# Substitutions in a minibinder against an Acinetobacter surface-adhesin E family protein

One leucine stands out at this site: it sits on a target strand and meets both helices of the starting binder. The target is a surface-adhesin E family protein from Acinetobacter, and the design is a 64-residue minibinder.

Target sequence: MSNVCLITFWYSLFIHVERRMNKLLFIALLLLGTNSLAATWEKVGENNASKYYFDSDSITPVNFKGKNIIKAWEKVVVKKPNGNTYKINDEVLSLTYFDCGSRLSGTKEIVTKRNGREIEDLSVSTNYPSLNDVVPESATEATFNSVCTTYQIKTGTRS

Starting binder: MTIDFDESDAFEVARRRILRAARDALAETKDSRNKERLFAKVLPMLEDNPEARAELEEYMRKNA

Here is the predicted structure of the unmutated complex.
């Protein structure tokens, strides 16, 4: 058996392994990407008219006029109609900015879904919605505290 | 422990979010036709609170 045959055999095997590794890496990257497609709705509370949630997987940093704050999706699920605008089971989604240190929040975007379809949106096209004080003893405060605490836990600011 | 919110609190939260987002969006909209269309879109979202609706209407009168 010549040394040339052994060399070509190892070279062919090496190329085959590299192609397999590249495909496995691609599949692994796709699987990692699919994990970020699902929302995780955490319930904050409810009343007779609606239920309140936030998406704990959507909590991300955002630069707000040079300050690092966070944003997250909130959801209100309609239980009781309010005027002619909202029907039972409508989902009112809000992309909200949270300044946890200053206790301020503001709404970047509102999206209403009905039967799984977006029927309405309202957005601020600039990156800077108005931020306002969180009202004490409100659904807004309960959501704010839950979002900010969840962020602290996820970023390891607590053991 | 899930906190139960009263109905008036729920209306106040939704109203404040809509009103503030609407004012920001209207302020950045320069074209008068687009501004009127946006106003007509948002006004029904505030039907549960005449005071908030009146505030948005006054904003439009001053900034139209």

Every structure here is computed, and every verdict on binding is a prediction from those models, not a measurement.

The leucine is target L122, touched by binder A21, V42 and M45. The binder's N-terminal loop pairs with the backbone of target E46, and binder R17 forms a salt bridge with target E74. Each candidate alters the template, meaning the best binder so far, and is compared with it.

## Candidate 1: F5->Y

Binder F5, in the N-terminal loop, rests against target G45, E46, Y52, S138, A139 and A142, and shares a backbone hydrogen bond with E46. Tyrosine here is predicted to be harmful, and the template stays. No reliable pose emerges, so it is only a guess that the added hydroxyl fits poorly in this partly nonpolar patch.

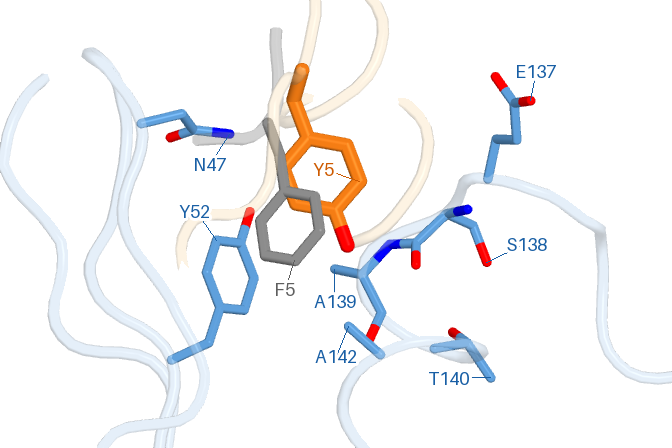
F5->Y near target Y52, S138, A139 and A142, with the old side chain gray, the new one orange and target residues blue. Dashes in these pictures mark polar contacts in a single prediction; only those that persist from model to model count as bonds in the text.

## Candidate 2: P44->R

Binder P44, in helix 2, only grazes target T85. With arginine the modelled interface improves greatly, and this becomes the template. R44 has no steady contact with the target, although binder E47 gains a hydrogen bond to target N84. The benefit may be indirect: proline lacks the backbone NH that helices rely on, so replacing it could let helix 2 settle better.

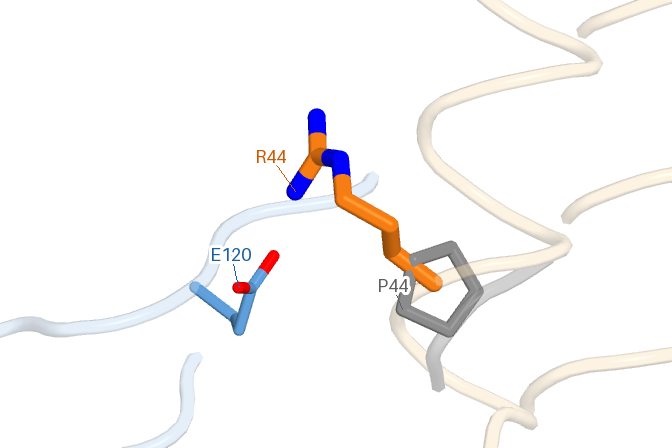
P44->R near target E120, with the old binder laid onto the new pose.

## Candidate 3: R20->Q

In helix 1, binder R20 lies against target N132 and hydrogen-bonds to it. Glutamine is expected to help and is carried forward. Q20 instead meets target G106 and T107, bonding to the T107 backbone, which a shorter, neutral amide may reach more comfortably. Contacts shift elsewhere too: binder D9 gains packing with target S138, for example, while binder F11 loses it with target Y86.

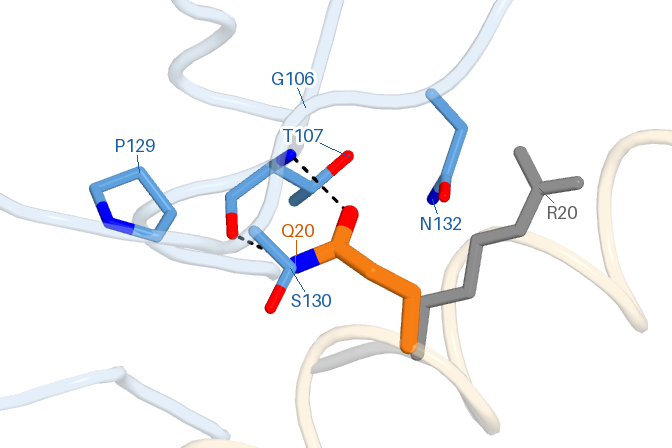
R20->Q with target G106, T107 and N132.

## Candidate 4: A21->R

Binder A21 presents its methyl group from helix 1 to target L122. The modelled interface deteriorates sharply with arginine, which is dropped. The pose is too uncertain to assign new contacts, but a long, charged side chain probably cannot be accommodated against this hydrophobic surface.

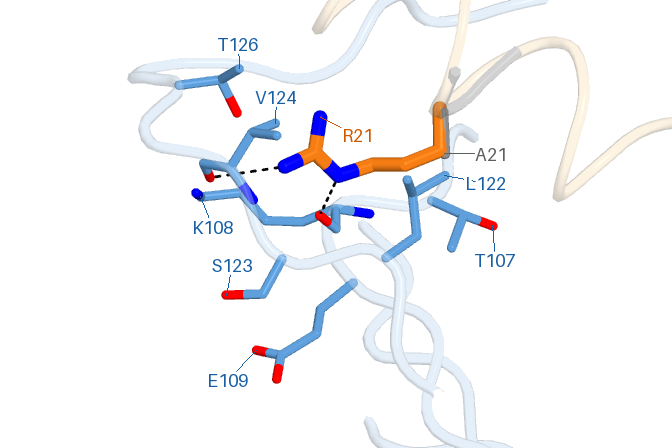
A21->R with target T107, K108, L122 and V124.

## Candidate 5: A14->L and A21->V

Both alanines lie in binder helix 1, where A14 has no lasting target contact and A21 touches target L122. The pair is predicted to be helpful, and both substitutions enter the template.

L14 reaches target V76, Y86 and V92, while V21 covers target T107, I110, L122 and S123. Binder F11 also picks up target V78 and K80, though the binder loop gives up backbone hydrogen bonds to target N47. The larger aliphatic groups likely fill space that alanine leaves empty. Neither is tested alone, so the credit belongs to the pair.

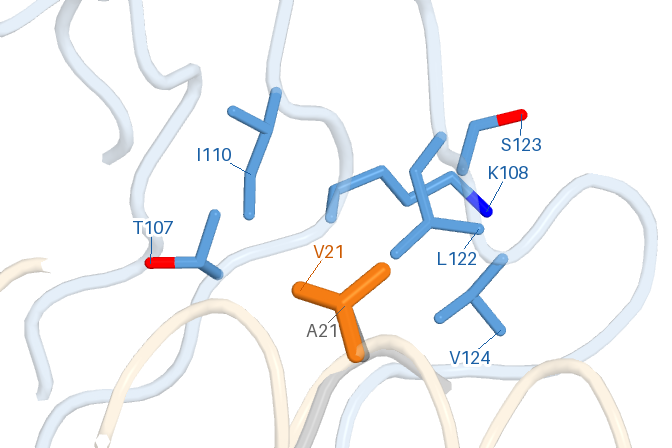
A21->V with target T107, I110, L122 and S123.

## Candidate 6: D4->G

Binder D4, in the N-terminal loop, just brushes target E46. Glycine is predicted to be harmless but brings no gain, so the template stands. G4 brushes the same residue, suggesting that the carboxylate contributes little. Binder I3 loses its backbone bond to target V44, and binder F11 its packing with target K80.

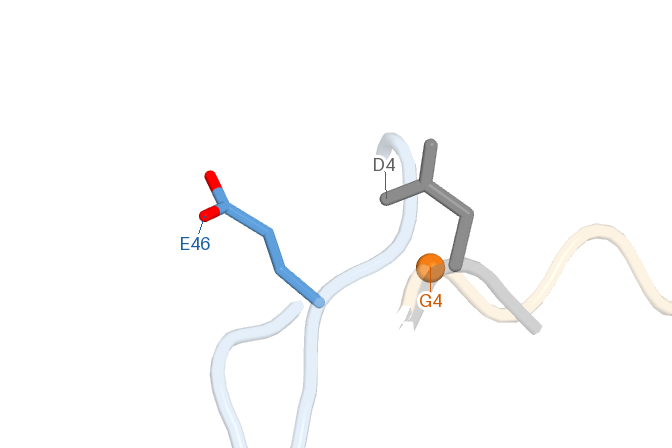
D4->G beside target E46.

## Candidate 7: A10->G and E47->Q

Binder loop residue A10 lightly touches target N47 through S50, Y52 and K80; binder E47, in the loop after helix 2, hydrogen-bonds to target N84. The modelled interface holds level, and neither change is kept. G10 stays in faint contact, and Q47 only skims target N84 and T85, so the lost hydrogen bond seems dispensable.

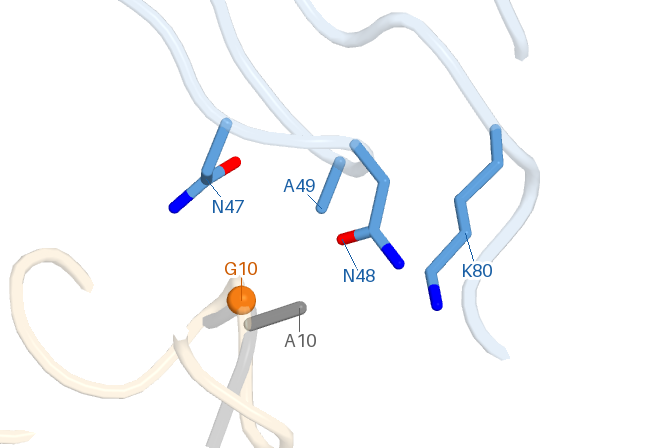
A10->G with target N47, N48, A49 and K80.

## Candidate 8: T2->N and A10->G

In the binder's N-terminal loop, T2 sits against target K43 and G45, and A10 grazes the region around target N47. The combination is expected neither to help nor to hurt and is set aside. N2 keeps only target K43, G10 forms a backbone hydrogen bond to target N47, and binder I18 loses packing with target I110. These small changes may cancel.

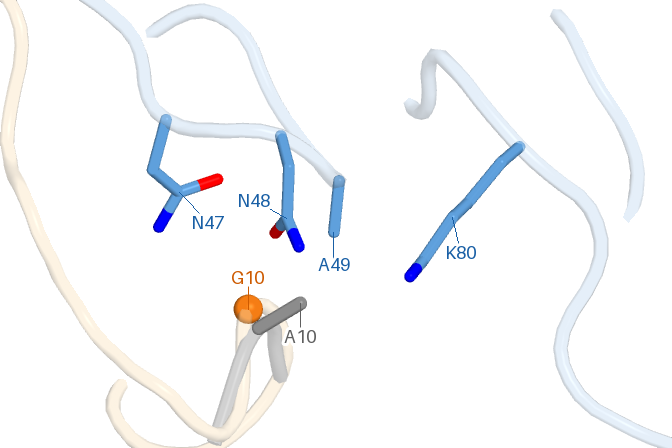
A10->G near target N47, N48, A49 and K80.

## Candidate 9: T2->N

Binder T2, which touches target K43 and G45, now changes alone. Asparagine is predicted to be harmless, without displacing the template. N2 again holds K43 and releases G45, implying that the latter contact matters little.

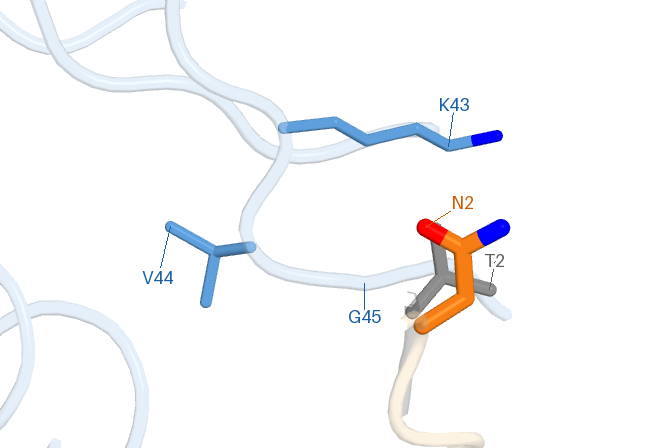
T2->N along target K43, V44 and G45.

## Candidate 10: D4->G and E47->Q

This candidate removes two loop charges from the binder: D4, at the fringe of target E46, and E47, bonded to target N84. The modelled interface is about as good as before, and the template stays. G4 has no stable partner, and Q47 is only loosely near target N84 and T85. Neither charge appears necessary.

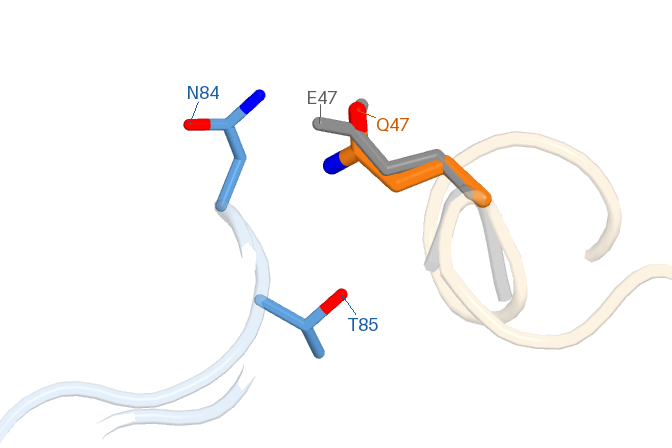
E47->Q beside target N84 and T85.

## Candidate 11: D24->S

Binder D24, in helix 1, nestles against target V124, P129 and S130, hydrogen-bonding to both the backbone and the side chain of S130. Serine is expected to hurt, so aspartate remains.

S24 keeps target V124 and a hydrogen bond to S130 but loses the backbone bond and the packing with P129 and S130. Binder E28 also loses packing with target T126 and its bond to the target N127 backbone, and binder R17 slips off target T107. A short hydroxyl probably cannot replace a carboxylate that accepts hydrogen bonds from several directions and steadies this stretch of helix.

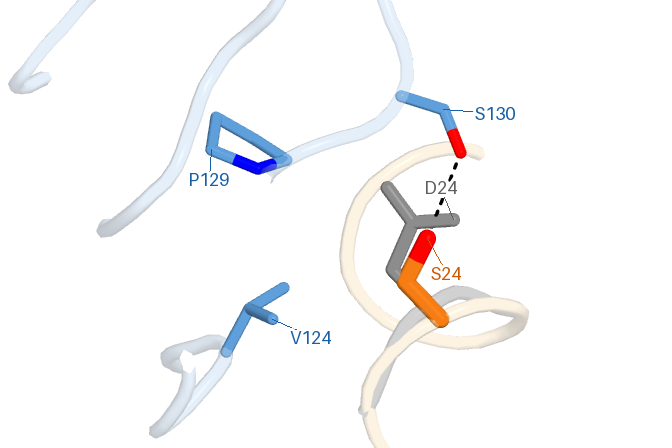
D24->S with target V124, P129 and S130.

## Candidate 12: M1->Q

M1, at the binder's tip, scarcely reaches target K43. Glutamine is predicted to be harmless and is not adopted. Q1 finds no steady partner, as might be expected of an exposed chain end.

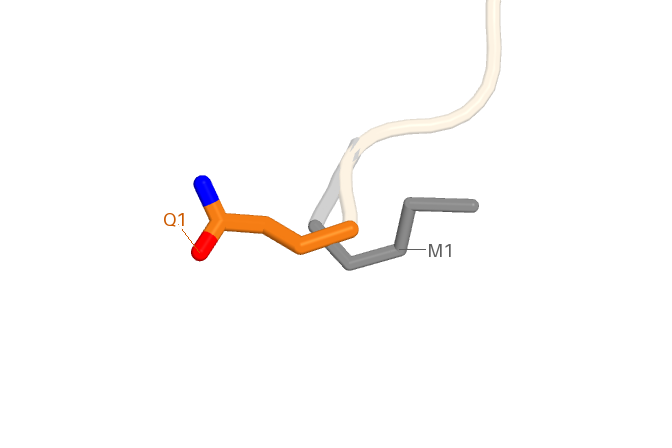
M1->Q, with no target residue close enough to draw.

## Candidate 13: F5->H

Binder F5 still lies among target G45, E46, Y52, S138, A139 and A142, with its backbone bonded to E46. Histidine leaves the modelled interface roughly level, and the template is retained. H5 only grazes target N47, E137 and S138, and binder F11 and E28 shed contacts too. The contacts do not explain why so much loss costs so little.

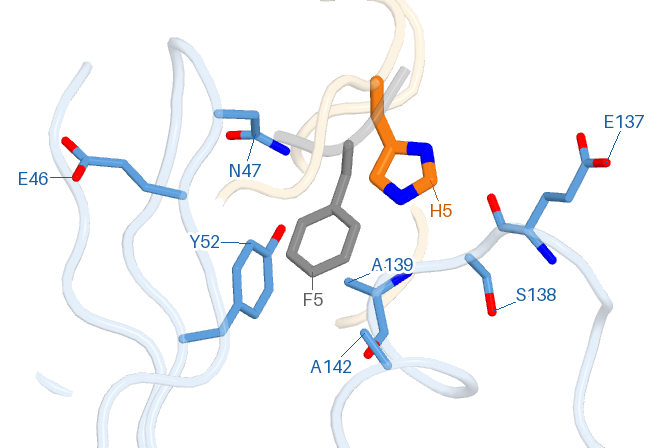
F5->H with target E46, Y52, S138 and A139.

## Candidate 14: A10->G

Binder A10, in slight contact with target N47 through S50, Y52 and K80, now changes alone. Glycine is expected to make no real difference and is left out. Its backbone hydrogen-bonds to target N47, a gain that extra loop flexibility may offset.

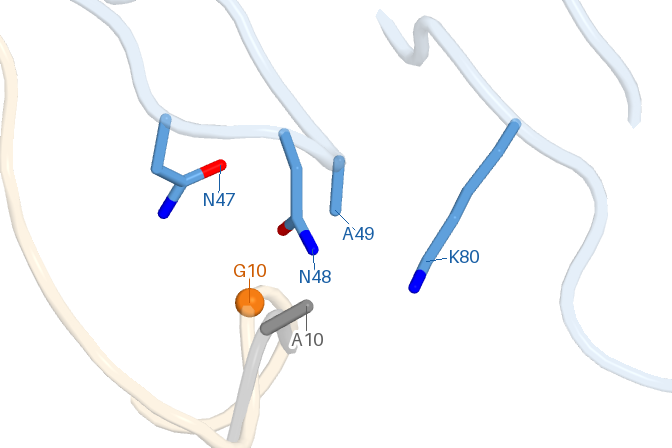
A10->G beside target N47, N48, A49 and K80.

## Candidate 15: V13->L

Early in helix 1, binder V13 leans on target Y52. With leucine the modelled interface neither improves nor deteriorates, so valine stays. L13 touches target A139 as well as Y52, but packing is lost between binder F5 and target E46, and between binder F11 and target K80. The extra bulk seems merely to trade contacts.

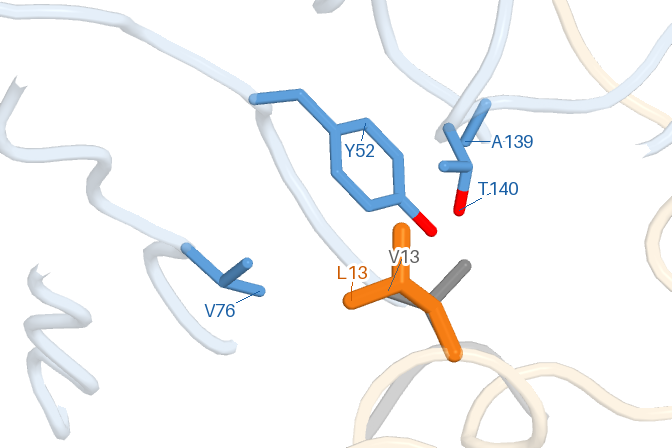
V13->L with target Y52, V76 and A139.

## Candidate 16: M1->Q and I3->N

At the binder's N-terminus, M1 brushes target K43, and I3 pairs backbone to backbone with target V44 and E46. Together the substitutions are predicted to be harmless, and neither is carried forward. Q1 has no steady contact, while N3 preserves the pairing and adds a hydrogen bond to the V44 backbone. Main-chain pairing presumably does not need isoleucine's side chain.

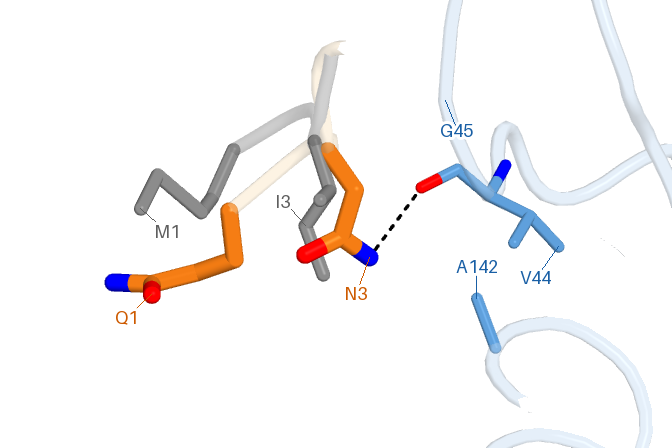
I3->N and M1->Q with target V44, G45 and A142.

## Candidate 17: E7->V and E28->Y

Binder loop residue E7 skims target N47, Y52 and A139. Binder E28, in helix 1, lies along target V124 through T126, hydrogen-bonding to the S125 side chain and the backbone of S125 through N127. The pair is expected neither to help nor to hurt, and the template stands.

V7 touches target N48, and Y28 rests on target N127 and bonds to the target Y128 backbone. Binder Q20 gains packing with target T107, while binder R17 loses it with target T107 and I110. The new contacts may compensate for the glutamate's lost network, but the two effects cannot be separated.

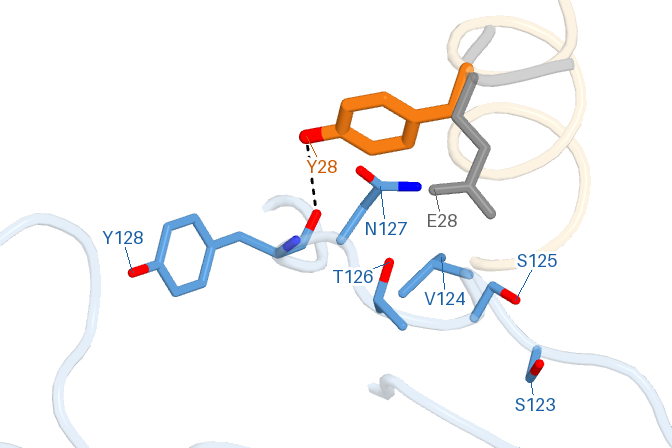
E28->Y along target S123 through Y128.

## Candidate 18: E7->F

Binder E7 has only glancing contact with target N47, Y52 and A139. Phenylalanine is predicted to be harmless, with no advantage worth keeping. The ring finds no lasting partner, which may explain the lack of gain. Binder I3 loses its backbone pairing with target V44 and E46 at no evident cost.

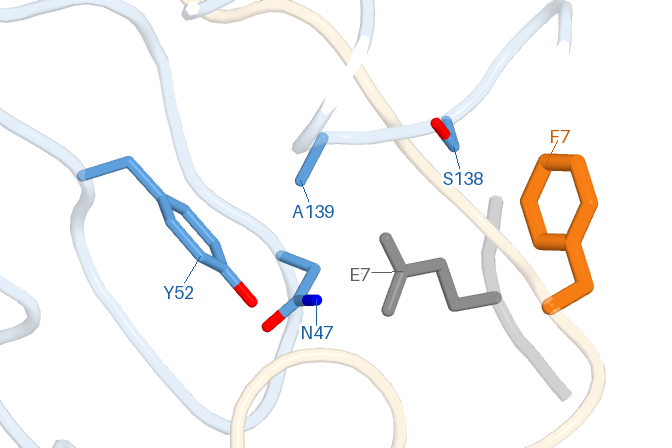
E7->F with target N47, Y52, S138 and A139.

## Candidate 19: F5->Y

Tyrosine is tried on the current template, where binder F5 touches target G45, E46, Y52, S138, A139 and A142. The modelled interface fares about the same, and phenylalanine stays. Y5 lies against target E137, S138 and A139, and the backbone pairing of binder positions 3 and 5 disappears. The same substitution is predicted to be harmful in the starting design, so the intervening changes may have reduced reliance on this loop.

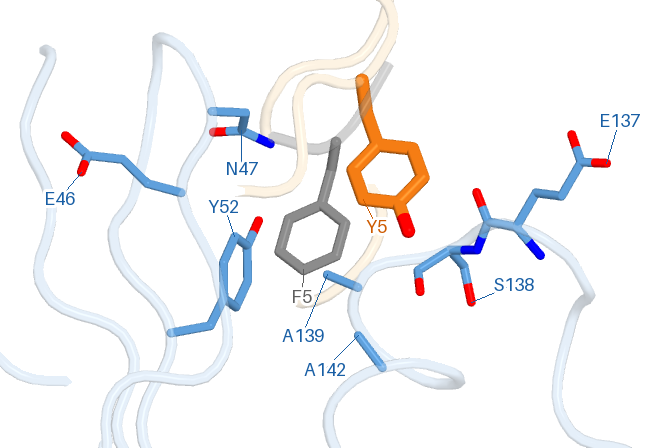
F5->Y with target E46, E137, S138 and A139.

## The final design and what the target favors

The best design is candidate 5, which carries A14->L, R20->Q, A21->V and P44->R. Its interface is modelled with confidence and is predicted to be far better than that of the starting binder.

Final binder: MTIDFDESDAFEVLRRRILQVARDALAETKDSRNKERLFAKVLRMLEDNPEARAELEEYMRKNA

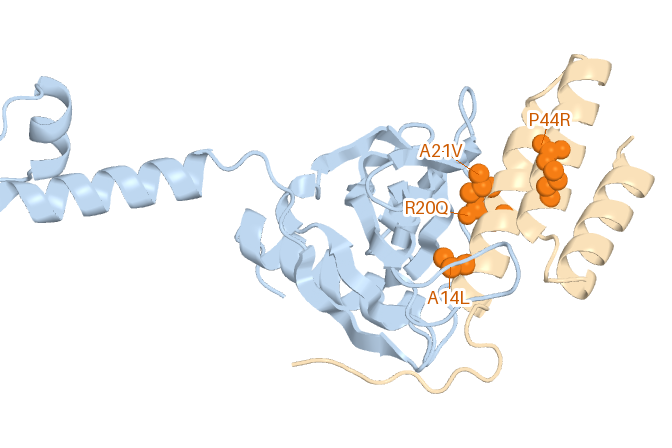
The final complex, with the target pale blue, the binder pale orange and side chains that differ from the start as orange spheres.

The predictions favor a binder anchored by helix 1. Medium-sized aliphatic residues suit binder positions 14 and 21, at least as a pair, with leucine facing target V76, Y86 and V92 and valine facing target I110 and L122. Around them, the models prefer glutamine at binder position 20, bonded to the target T107 backbone, and aspartate at 24, bonded to target S130.

Other contacts are present but never tested directly. Binder R17 and K41 form salt bridges with target E74 and E120 respectively, binder F11 sits against target V78 and Y86, and binder V42 and M45 cover target L122.

The predictions argue against arginine at binder position 21, serine at 24 and proline at 44, where arginine does far better without any steady target contact. Once the helical substitutions are in place, the loop changes tried make little predicted difference, even when they add or remove a hydrogen bond.